An arginine sits in a loop on the surface of this target, with a leucine next door and a strand running nearby. The protein is the glutamine amidotransferase type-2 domain of Bacillus subtilis asparagine synthetase [glutamine-hydrolyzing] 3, and its partner here is a 90-residue minibinder. Every structure and binding outcome below is a computer prediction, with no assay behind it.

Target sequence: CGITGWVDFKKQLVQEKQTMDRMTDTLSKRGPDDSNVWGEHHVLFGHKRLAVVDIEGGRQPMACTYKGDTYTIIYNGELYNTEDLRKELRARGHQFERTSDTEVLLHSYIEWQEDCVDHLNGIFAFAVWDEKRNLLFAARDRLGVKPFFYTKEGSSFLFGSEIKAILAHPDIKARVDRTGLSEIFGLGPSRTPGTGIFKGIKEIRPAHALTFSKD

Starting binder: EEVRERPIYKRRDLAQDVEILLRLMKSHISDETYREIRRLLESGEYRRALRMMREVLRDQERIKGIDPEEREFLLESIEMVLEEVEREEQ

This is the structural model for those sequences.
Amino acid sequence: CGITGWVDFKKQLVQEKQTMDRMTDTLSKRGPDDSNVWGEHHVLFGHKRLAVVDIEGGRQPMACTYKGDTYTIIYNGELYNTEDLRKELRARGHQFERTSDTEVLLHSYIEWQEDCVDHLNGIFAFAVWDEKRNLLFAARDRLGVKPFFYTKEGSSFLFGSEIKAILAHPDIKARVDRTGLSEIFGLGPSRTPGTGIFKGIKEIRPAHALTFSKD
Amino acid sequence: EEVRERPIYKRRDLAQDVEILLRLMKSHISDETYREIRRLLESGEYRRALRMMREVLRDQERIKGIDPEEREFLLESIEMVLEEVEREEQ
């Protein structure tokens, strides 16, 4: 599975579905295509899943309205304590319609917000669009098993499970066409060959979270 | 507009670290080896579990079908967790 997304508080992204489709489609090496795109005014999410493991109740991006507020998640990973979490969240008033761990993770964010990661046991990289707070929250598991790359290009925050999803964005592609890959990679004449790190593209560190907000 | 990245865990959980590593190894080791390491994990013997996982990953006859990059990731992760175990024992 793979995730990718685009957040821009200064642009209306509702008409950029084709761009998001292209970014999402770069993740297709995981087998037969099963990709979905979701979006609002300032955010687009894309998810790619292997069709053979497609569980109808686990479809992503996944949105939930809870007490009048809407939350949307994309997630690559596996929780090891899903049923314990579901039981605890039910006791706290949450209701579940599906069997997937994605729904449990989303309700964990709804209940505990940034602290939700203290309740998770598993491997993951995920992003939640928190409409009430106008922010993106993302996190990686404690060992960094699942990847999360990101960059800020102008006012756009772009991310993906793989760098190629970010490179498919037209503004990034135009920059590569003008300046070459060496500037994007940070491998100019004064850099040691073989570092492999995109200078303008970063990765969330293991056991770290990221927030992108308007203010 | 602000991008903020920060550490998020308030406490360590060595049991979860060892569990993750063992589950990632599961398809590459025998059922007997898996059960032995799981027993160590369940009894709280995390240092011994990590050392056994490292030994297994270094023994080409005991590890099966693993991508060299995946093997290196697992070995590096085991060393990182072992260093944390040793820090906590001081």
């Amino acid at each position: 599975c793979g995730i990718t997304g685009w957040v821009d508080f200064k642009k209306q992204l509702v008409q950029e579905k084709q761009t998001m489709d292209r970014m999402t489609d770069t993740l297709s090496k995981r087998g037969p295509d099963d990709s979905n795109v979701w979006g609002e005014h300032h955010v687009l999410f894309g998810h790619k899943r292997l069709a053979v493991v497609d569980i109808e109740g686990g479809r992503q991006p996944m949105a939930c309205t809870y007490k009048g507020d809407t939350y949307t998640i994309i997630y690559n990973g596996e929780l090891y304590n899903t049923e314990d979490l579901r039981k605890e969240l039910r006791a706290r008033g949450h209701q579940f319609e599906r069997t997937s761990d994605t729904e449990v993770l989303l309700h964990s964010y709804i209940e505990w917000q940034e602290d939700c990661v203290d309740h998770l046991n598993g491997i993951f990289a995920f992003a939640v669009w928190d409409e009430k707070r106008n922010l993106l929250f993302a996190a990686r598991d404690r060992l960094g098993v699942k990847p999360f790359f990101y960059t800020k290009e102008g006012s756009s925050f772009l991310f993906g499970s793989e760098i190629k999803a970010i490179l498919a964005h037209p503004d990034i592609k135009a920059r590569v066409d003008r300046t070459g890959l060496s500037e994007i990679f940070g491998l100019g004449p004064s850099r040691t060959p073989g570092t492999g790190i995109f200078k303008g593209i970063k990765e969330i560190r293991p056991a770290h979270a990221l927030t992108f907000s308007k203010d | 507009e602000e991008v903020r990245e920060r550490p998020i865990y308030k406490r360590r959980d060595l049991a979860q670290d060892v569990e993750i590593l063992l589950r990632l190894m599961k398809s590459h080791i025998s059922d007997e080896t898996y059960r032995e390491i799981r027993r160590l994990l369940e009894s709280g013997e995390y240092r011994r579990a990590l050392r056994m996982m490292r030994e297994v990953l270094r023994d080409q006859e005991r590890i099966k079908g693993i991508d060299p990059e995946e093997r290196e990731f697992l070995l590096e992760s085991i060393e990182m967790v072992l260093e944390e175990v040793e820090r906590e024992e001081q």

The binder's opening strand pairs with the target's backbone at A209, T211 and S213, while its first helix rests on that arginine, R142, on L143 and on the target's Y80. Numbers above 90 always belong to the target, and lower ones to the binder unless stated otherwise. Each design is made from and compared with the reference, the best binder so far.

Q: In the strand, V3 rests on F157, L210 and F212, while E5 hydrogen-bonds to Y150 and forms a salt bridge with R205. In the first helix, R23 touches the target's Y80. What do V3Q, E5W and R23L do?

A: Predicted binding is sharply reduced, and no reliable bound structure emerges. Putting a polar group on a hydrophobic patch while removing a salt bridge may be too much.

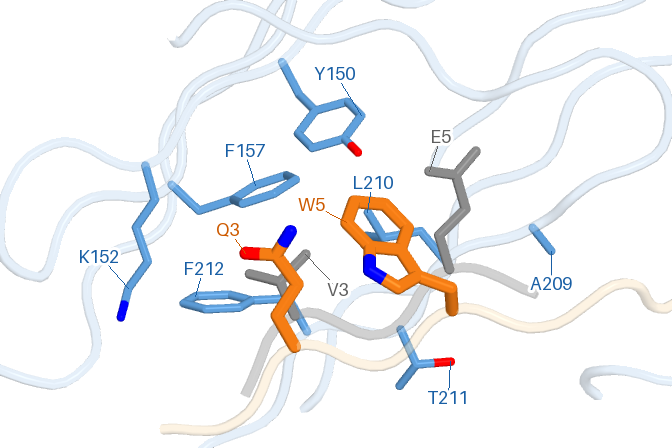
E5W and V3Q near the target's Y150, F157 and L210, with old side chains gray, new ones orange and target residues blue. In every panel, a dashed line is a polar contact in that particular model; the description keeps to bonds found in a majority of the models.

Q: E2 pairs with S213 through its backbone, and I8, just past the strand, lies against V117, A207, H208 and A209. How about E2V with I8Y?

A: Predicted binding is essentially unchanged. V2 adds contact with D215, and Y8 hydrogen-bonds to the backbone of R140. Lost contacts, including the one with A209, may offset these gains.

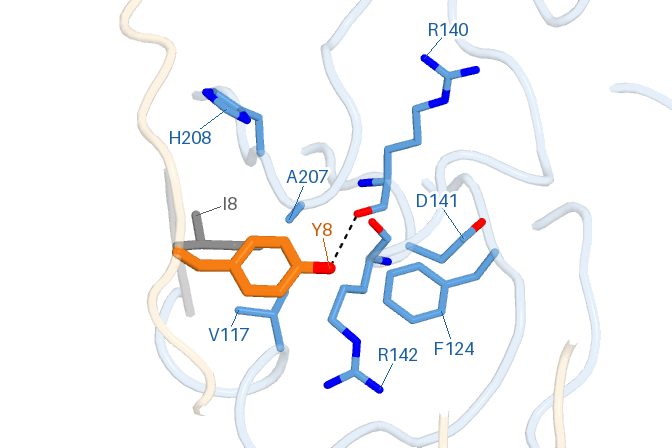
I8Y among the target's V117, R140 and A207.

Q: Along the strand, E2 pairs with S213, E5 holds Y150 and R205, and P7 touches H208. The helix's L21 meets L143. What follows from E2L, E5R, P7E and L21A?

A: This design is predicted to bind far more weakly. L2 and E7 keep the old partners, but R5 leaves R205 and sits near the positive K202, while A21 falls short of L143. Repulsion and lost hydrophobic packing are both plausible causes.

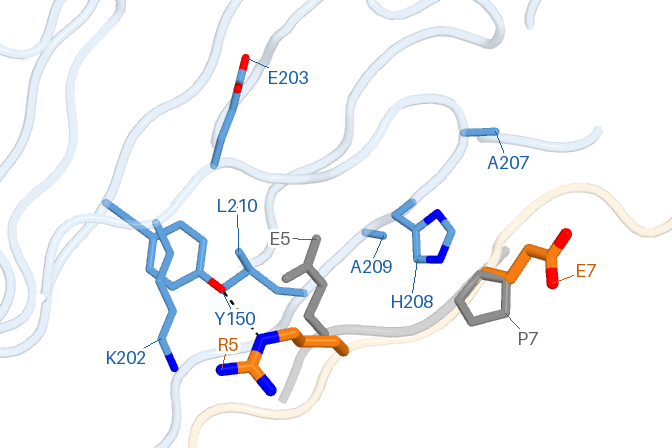
E5R and P7E beside the target's Y150, K202 and H208.

Q: E2 and R6 make backbone bonds to S213 and A209, and I8 sits by V117. What if we combine E2H, R6H and I8Y?

A: There is little change in predicted binding. Y8 again reaches R140, and both histidines preserve the strand pairing, probably because it relies on backbone atoms.

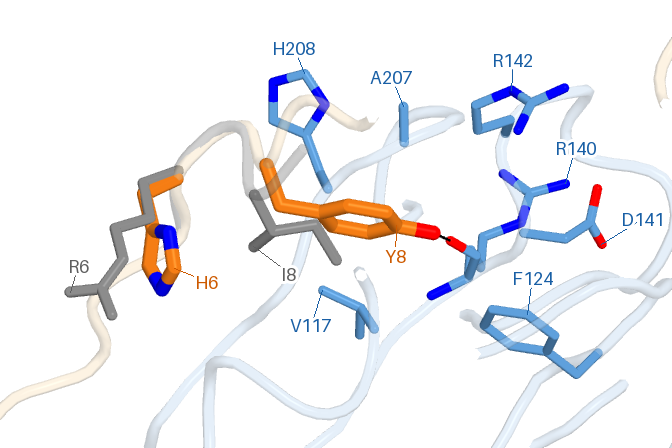
I8Y and R6H with the target's V117, R140 and H208.

Q: R11, in the loop after the strand, grazes R142, while I20 nestles against I123, R142 and L143. How do R11K and I20K fare?

A: They are predicted to impair binding. K11 has no lasting partner. K20 gives up I123 and R142, keeps L143 and hydrogen-bonds to N121. A positive charge may suit this partly hydrophobic spot beside an arginine poorly.

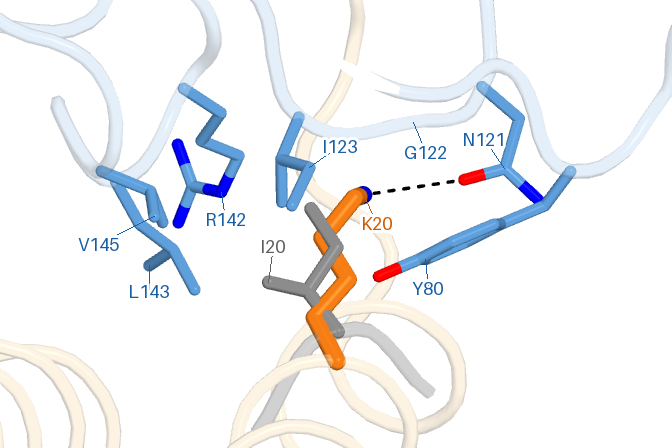
I20K near the target's N121, R142 and L143.

Q: E1 forms a salt bridge with K152, touches F212 and pairs with K214, and I8 lies on V117 and A207. What comes of E1G plus I8Y?

A: Predicted binding stays about level. G1 makes only a backbone bond to K152, and Y8 finds R140 again. The terminal salt bridge seems dispensable, at least alongside this tyrosine.

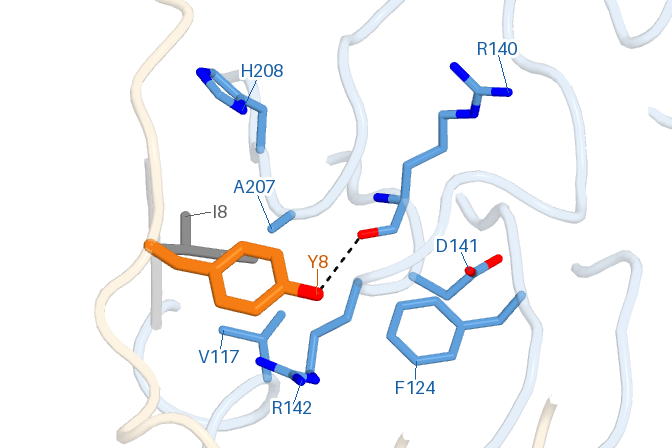
I8Y beside the target's R140, A207 and H208.

Q: I8 contacts V117, Q16 lies on N121 and R142, R23 meets the target's Y80, and V81 in the fourth helix skims L143. What about I8M, Q16S, R23Y and V81Y?

A: Predicted binding is greatly reduced. The binder cannot be placed with confidence, so there are no contacts to show which edit matters.

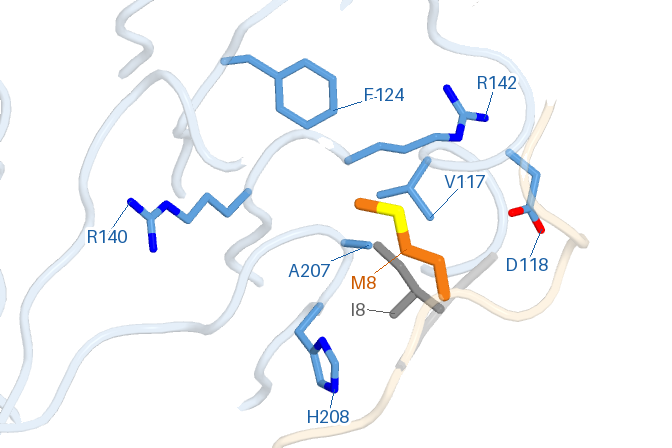
I8M with the target's V117, F124 and A207.

Q: E5 bonds to Y150 and R205, and R23 leans on the target's Y80. Where do E5M and R23T lead?

A: The pair is predicted to weaken binding. T23 keeps its partner, and M5 lies against Y150, I204 and H208 without glutamate's polar bonds. Those bonds may go uncompensated here, though the shorter side chain at 23 could also contribute.

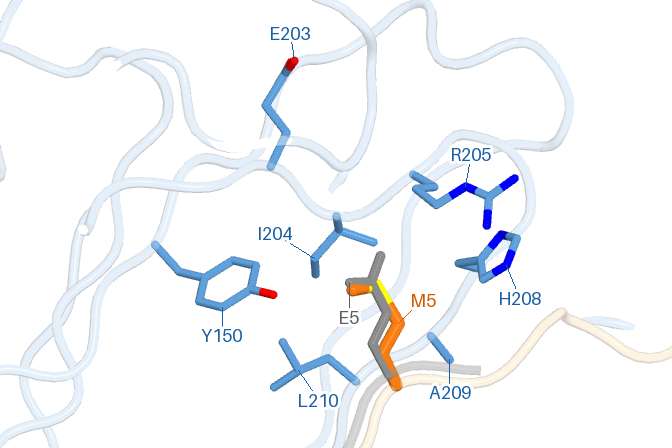
E5M among the target's Y150, I204 and R205.

Q: E1 engages K152, V3 covers the F157 patch, R6 pairs with A209, and R23 touches the target's Y80. What happens with E1L, V3K, R6N and R23P?

A: Predicted binding drops steeply, leaving no trustworthy complex. Lysine on a hydrophobic patch and proline within a helix are both reasonable suspects.

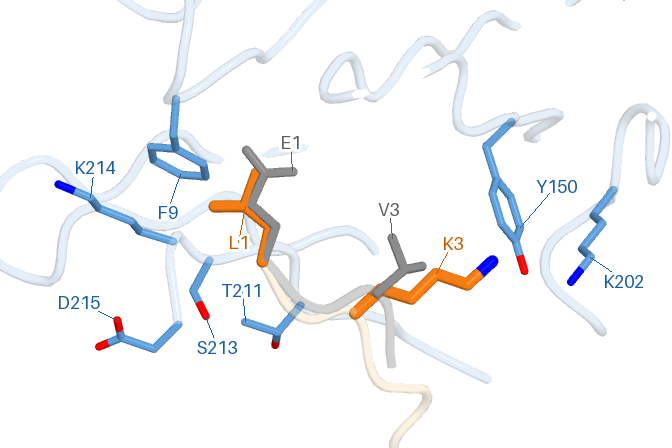
E1L and V3K near the target's T211, S213 and K214.

Q: E2 pairs with S213. In the helix, D17 forms a salt bridge with R142, and I20 touches I123, R142 and L143. What do E2V, D17L and I20T bring?

A: Predicted binding is improved, and this becomes the reference. V2 keeps the backbone bond, L17 lies against R142 and L143, and T20 spans the target's Y80 and L143. Arginine offers a hydrocarbon stem as well as a charge, which may suit leucine, though no edit is tested alone.

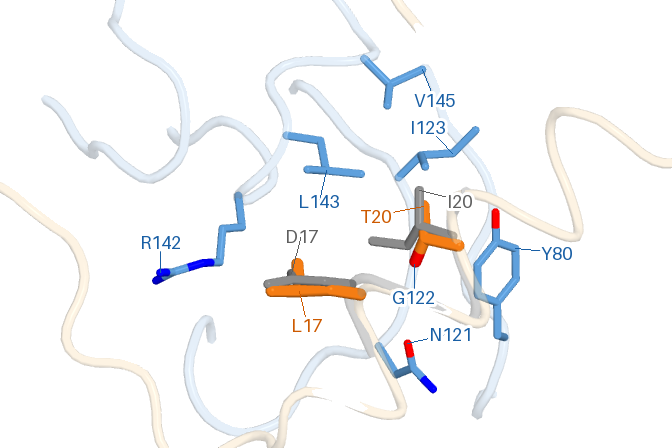
I20T and D17L facing the target's Y80, R142 and L143.

Q: R6 pairs with A209, the loop's R12 has no regular partner, and the helix's L24 rests on V145. How do R6E, R12K and L24D play out?

A: The design is predicted to bind much more weakly. The binder shifts, with D24 bridging to R142, K12 bridging to D118, and L17 losing R142 and L143. The new salt bridges apparently cannot replace the hydrophobic seat of the helix.

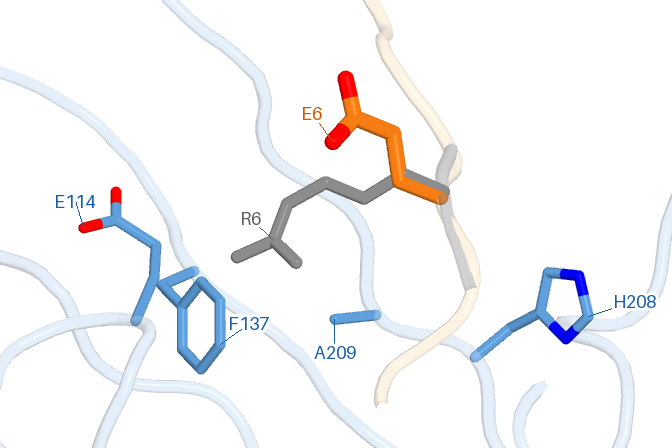
R6E near the target's E114, H208 and A209.

Q: E1 and E5 form salt bridges with K152 and R205, I8 lies on V117, and the helix's S27 has no stable target contact. What is the effect of E1G, E5V, I8Y and S27P?

A: Together they are predicted to improve binding, and all four enter the reference. V5 touches H208 and L210, Y8 bonds to R140 and leans on R142, and the unedited D13 gains a salt bridge with R142. Since E1G with I8Y is neutral in the starting binder, the gain may come from strand-friendly valine, from P27, or from the changed background.

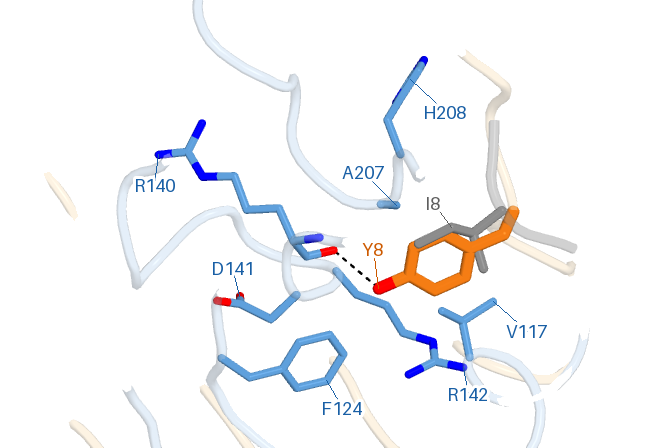
I8Y alongside the target's V117, R140 and R142.

Q: R6 now also hydrogen-bonds to the backbone of E114, Q16 bonds to R142, and R87 in the fourth helix has no steady partner. What about R6E, Q16N and R87K?

A: Predicted binding is reduced. E6 stays paired with A209 but loses E114, and the shorter N16 bonds to N121 instead of R142. Glutamate may be unwelcome near the acidic E114 and D115.

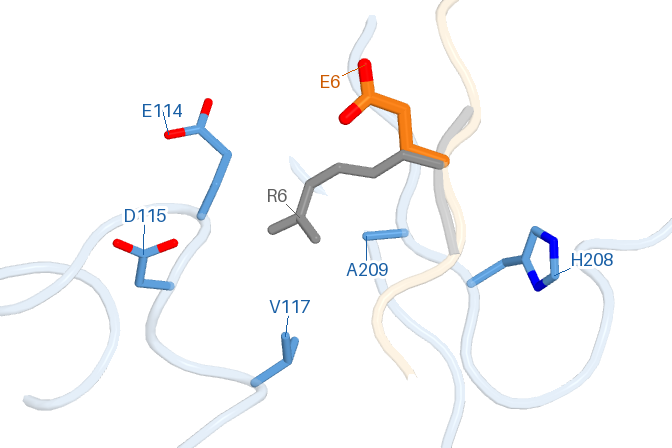
R6E beside the target's E114, D115 and A209.

Q: With R6 bonded to E114, Q16 to R142 and R11 mostly free of the target, how do R6E, R11P and Q16N compare?

A: This set is also predicted to impair binding. The same bonds disappear and P11 adds no contact, which points toward the shared edits without separating them.

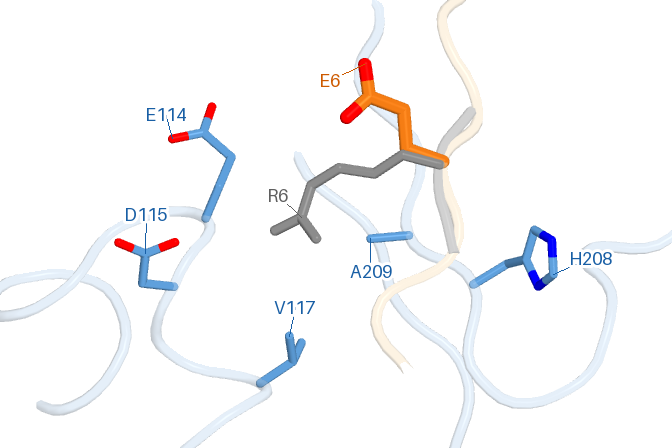
R6E with the target's E114, V117 and H208.

Q: R12 has no lasting target contact, and the helix's E19 only brushes N121. What do R12P and E19D change?

A: The design is predicted to bind more tightly and becomes the reference. P12 grazes R142, D19 grazes the target's Y80, and K10 gains contact with D118, while D13 and Q16 lose their bonds to R142. The contacts do not explain the gain, though proline might stiffen the loop.

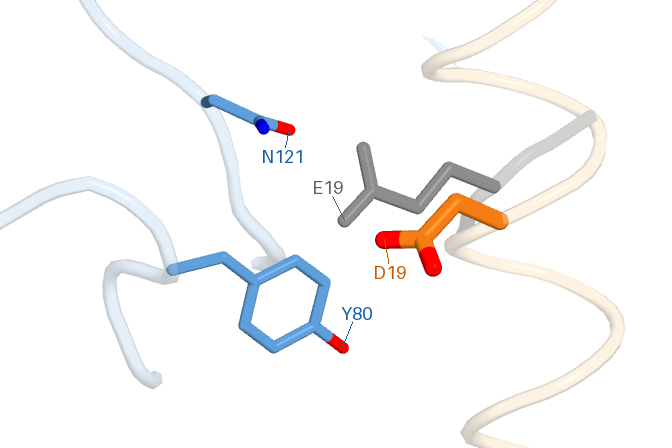
E19D near the target's Y80 and N121.

Q: P7 touches H208, and F73 in the fourth helix covers G144 and V145. How does the binder take P7Y and F73I?

A: Weaker binding is predicted. Y7 adds A207, but I73 hardly reaches V145 and K10 loses D118. Giving up the broad ring at 73 may outweigh the added contact.

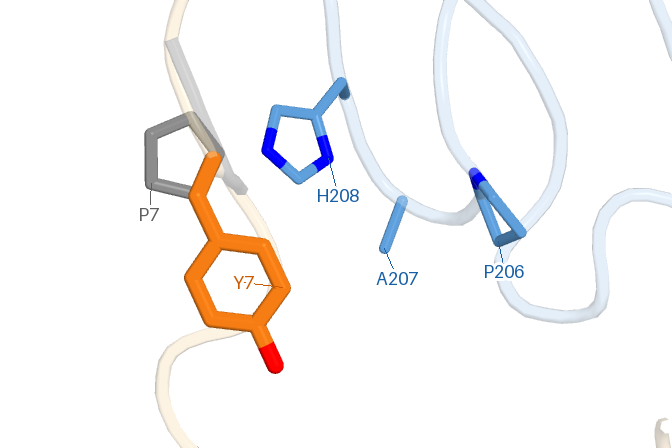
P7Y beside the target's P206, A207 and H208.

Q: V3 sits on F157, L210 and F212, the loop's Y9 brushes D115 and D118, and R23 meets the target's Y80. What results from V3T, Y9A and R23K?

A: Predicted binding is about the same, so the reference stands. T3 retains only L210, A9 skims D118, and K23 keeps its partner. Threonine's valine-like shape and lysine's long, positive side chain probably make these mild changes.

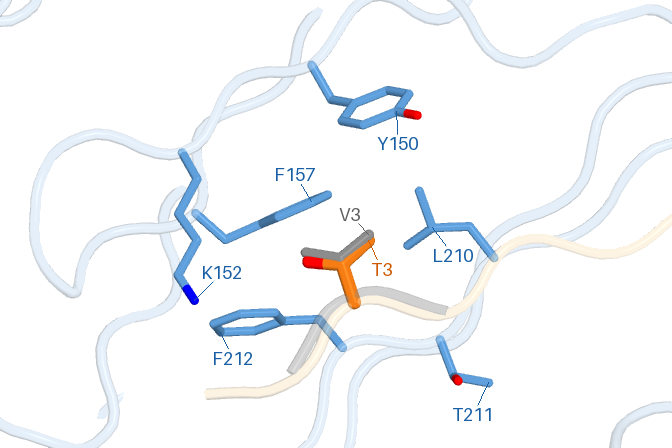
V3T with the target's F157, L210 and F212.

Q: V2 contacts S213 and D215, K10 rests against D118, and F73 covers G144 and V145. What do V2L, K10E and F73Y do?

A: They are predicted to impair binding severely. L2 keeps the same contacts, but E10 puts a negative charge beside D118, and Y73 trades G144 for a hydrogen bond to the backbone of L143. Repulsion is a likely cause, perhaps compounded by the added hydroxyl.

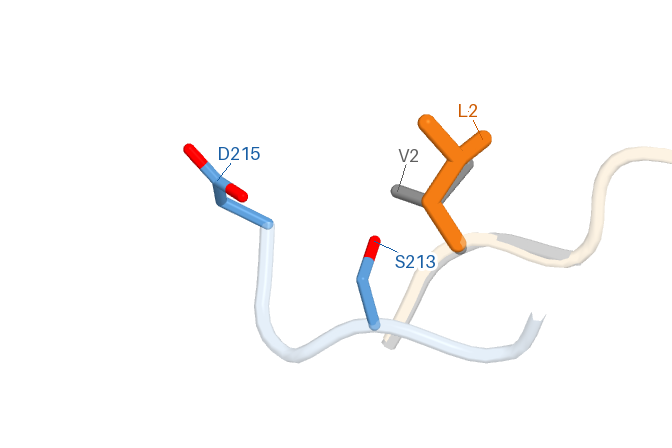
V2L next to the target's S213 and D215.

The best design overall carries E1G, E2V, E5V, I8Y, R12P, D17L, E19D, I20T and S27P. It has a confidently modelled interface and is predicted to bind far more tightly than the starting binder.

Final sequence: GVVRVRPYYKRPDLAQLVDTLLRLMKPHISDETYREIRRLLESGEYRRALRMMREVLRDQERIKGIDPEEREFLLESIEMVLEEVEREEQ

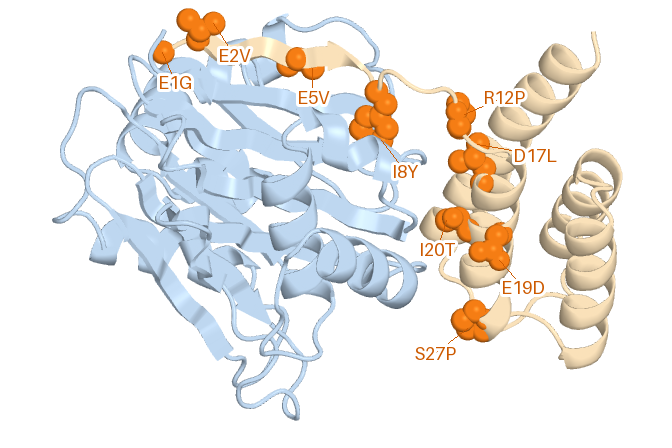
The whole final complex, with the target pale blue, the binder pale orange and side chains that differ from the start as orange spheres.

For this target, the predictions favor a binder strand paired with A209, T211 and S213. Compact, branched side chains suit positions 3 and 5: valine at both, with threonine tolerated at 3. Arginine at 6 can reach the backbone of E114, and position 8 takes a sizeable hydrophobic group against V117, with tyrosine adding a bond to R140.

Across the helices, they favor leucines at 17, 21 and 24 over R142, L143 and V145, an uncharged residue at 20, a long positive side chain at 23 against the target's Y80, and phenylalanine at 73. Q16 lies on N121, and the starting salt bridges at 1, 5 and 17 appear optional.

They disfavor acids at 6 and 10 near the target's acidic helix, positive charge at 5 or 20, charge in place of hydrophobic packing at 3 or 24, and smaller side chains at 21 or 73. Because the edits always come in groups, each of these preferences remains an inference.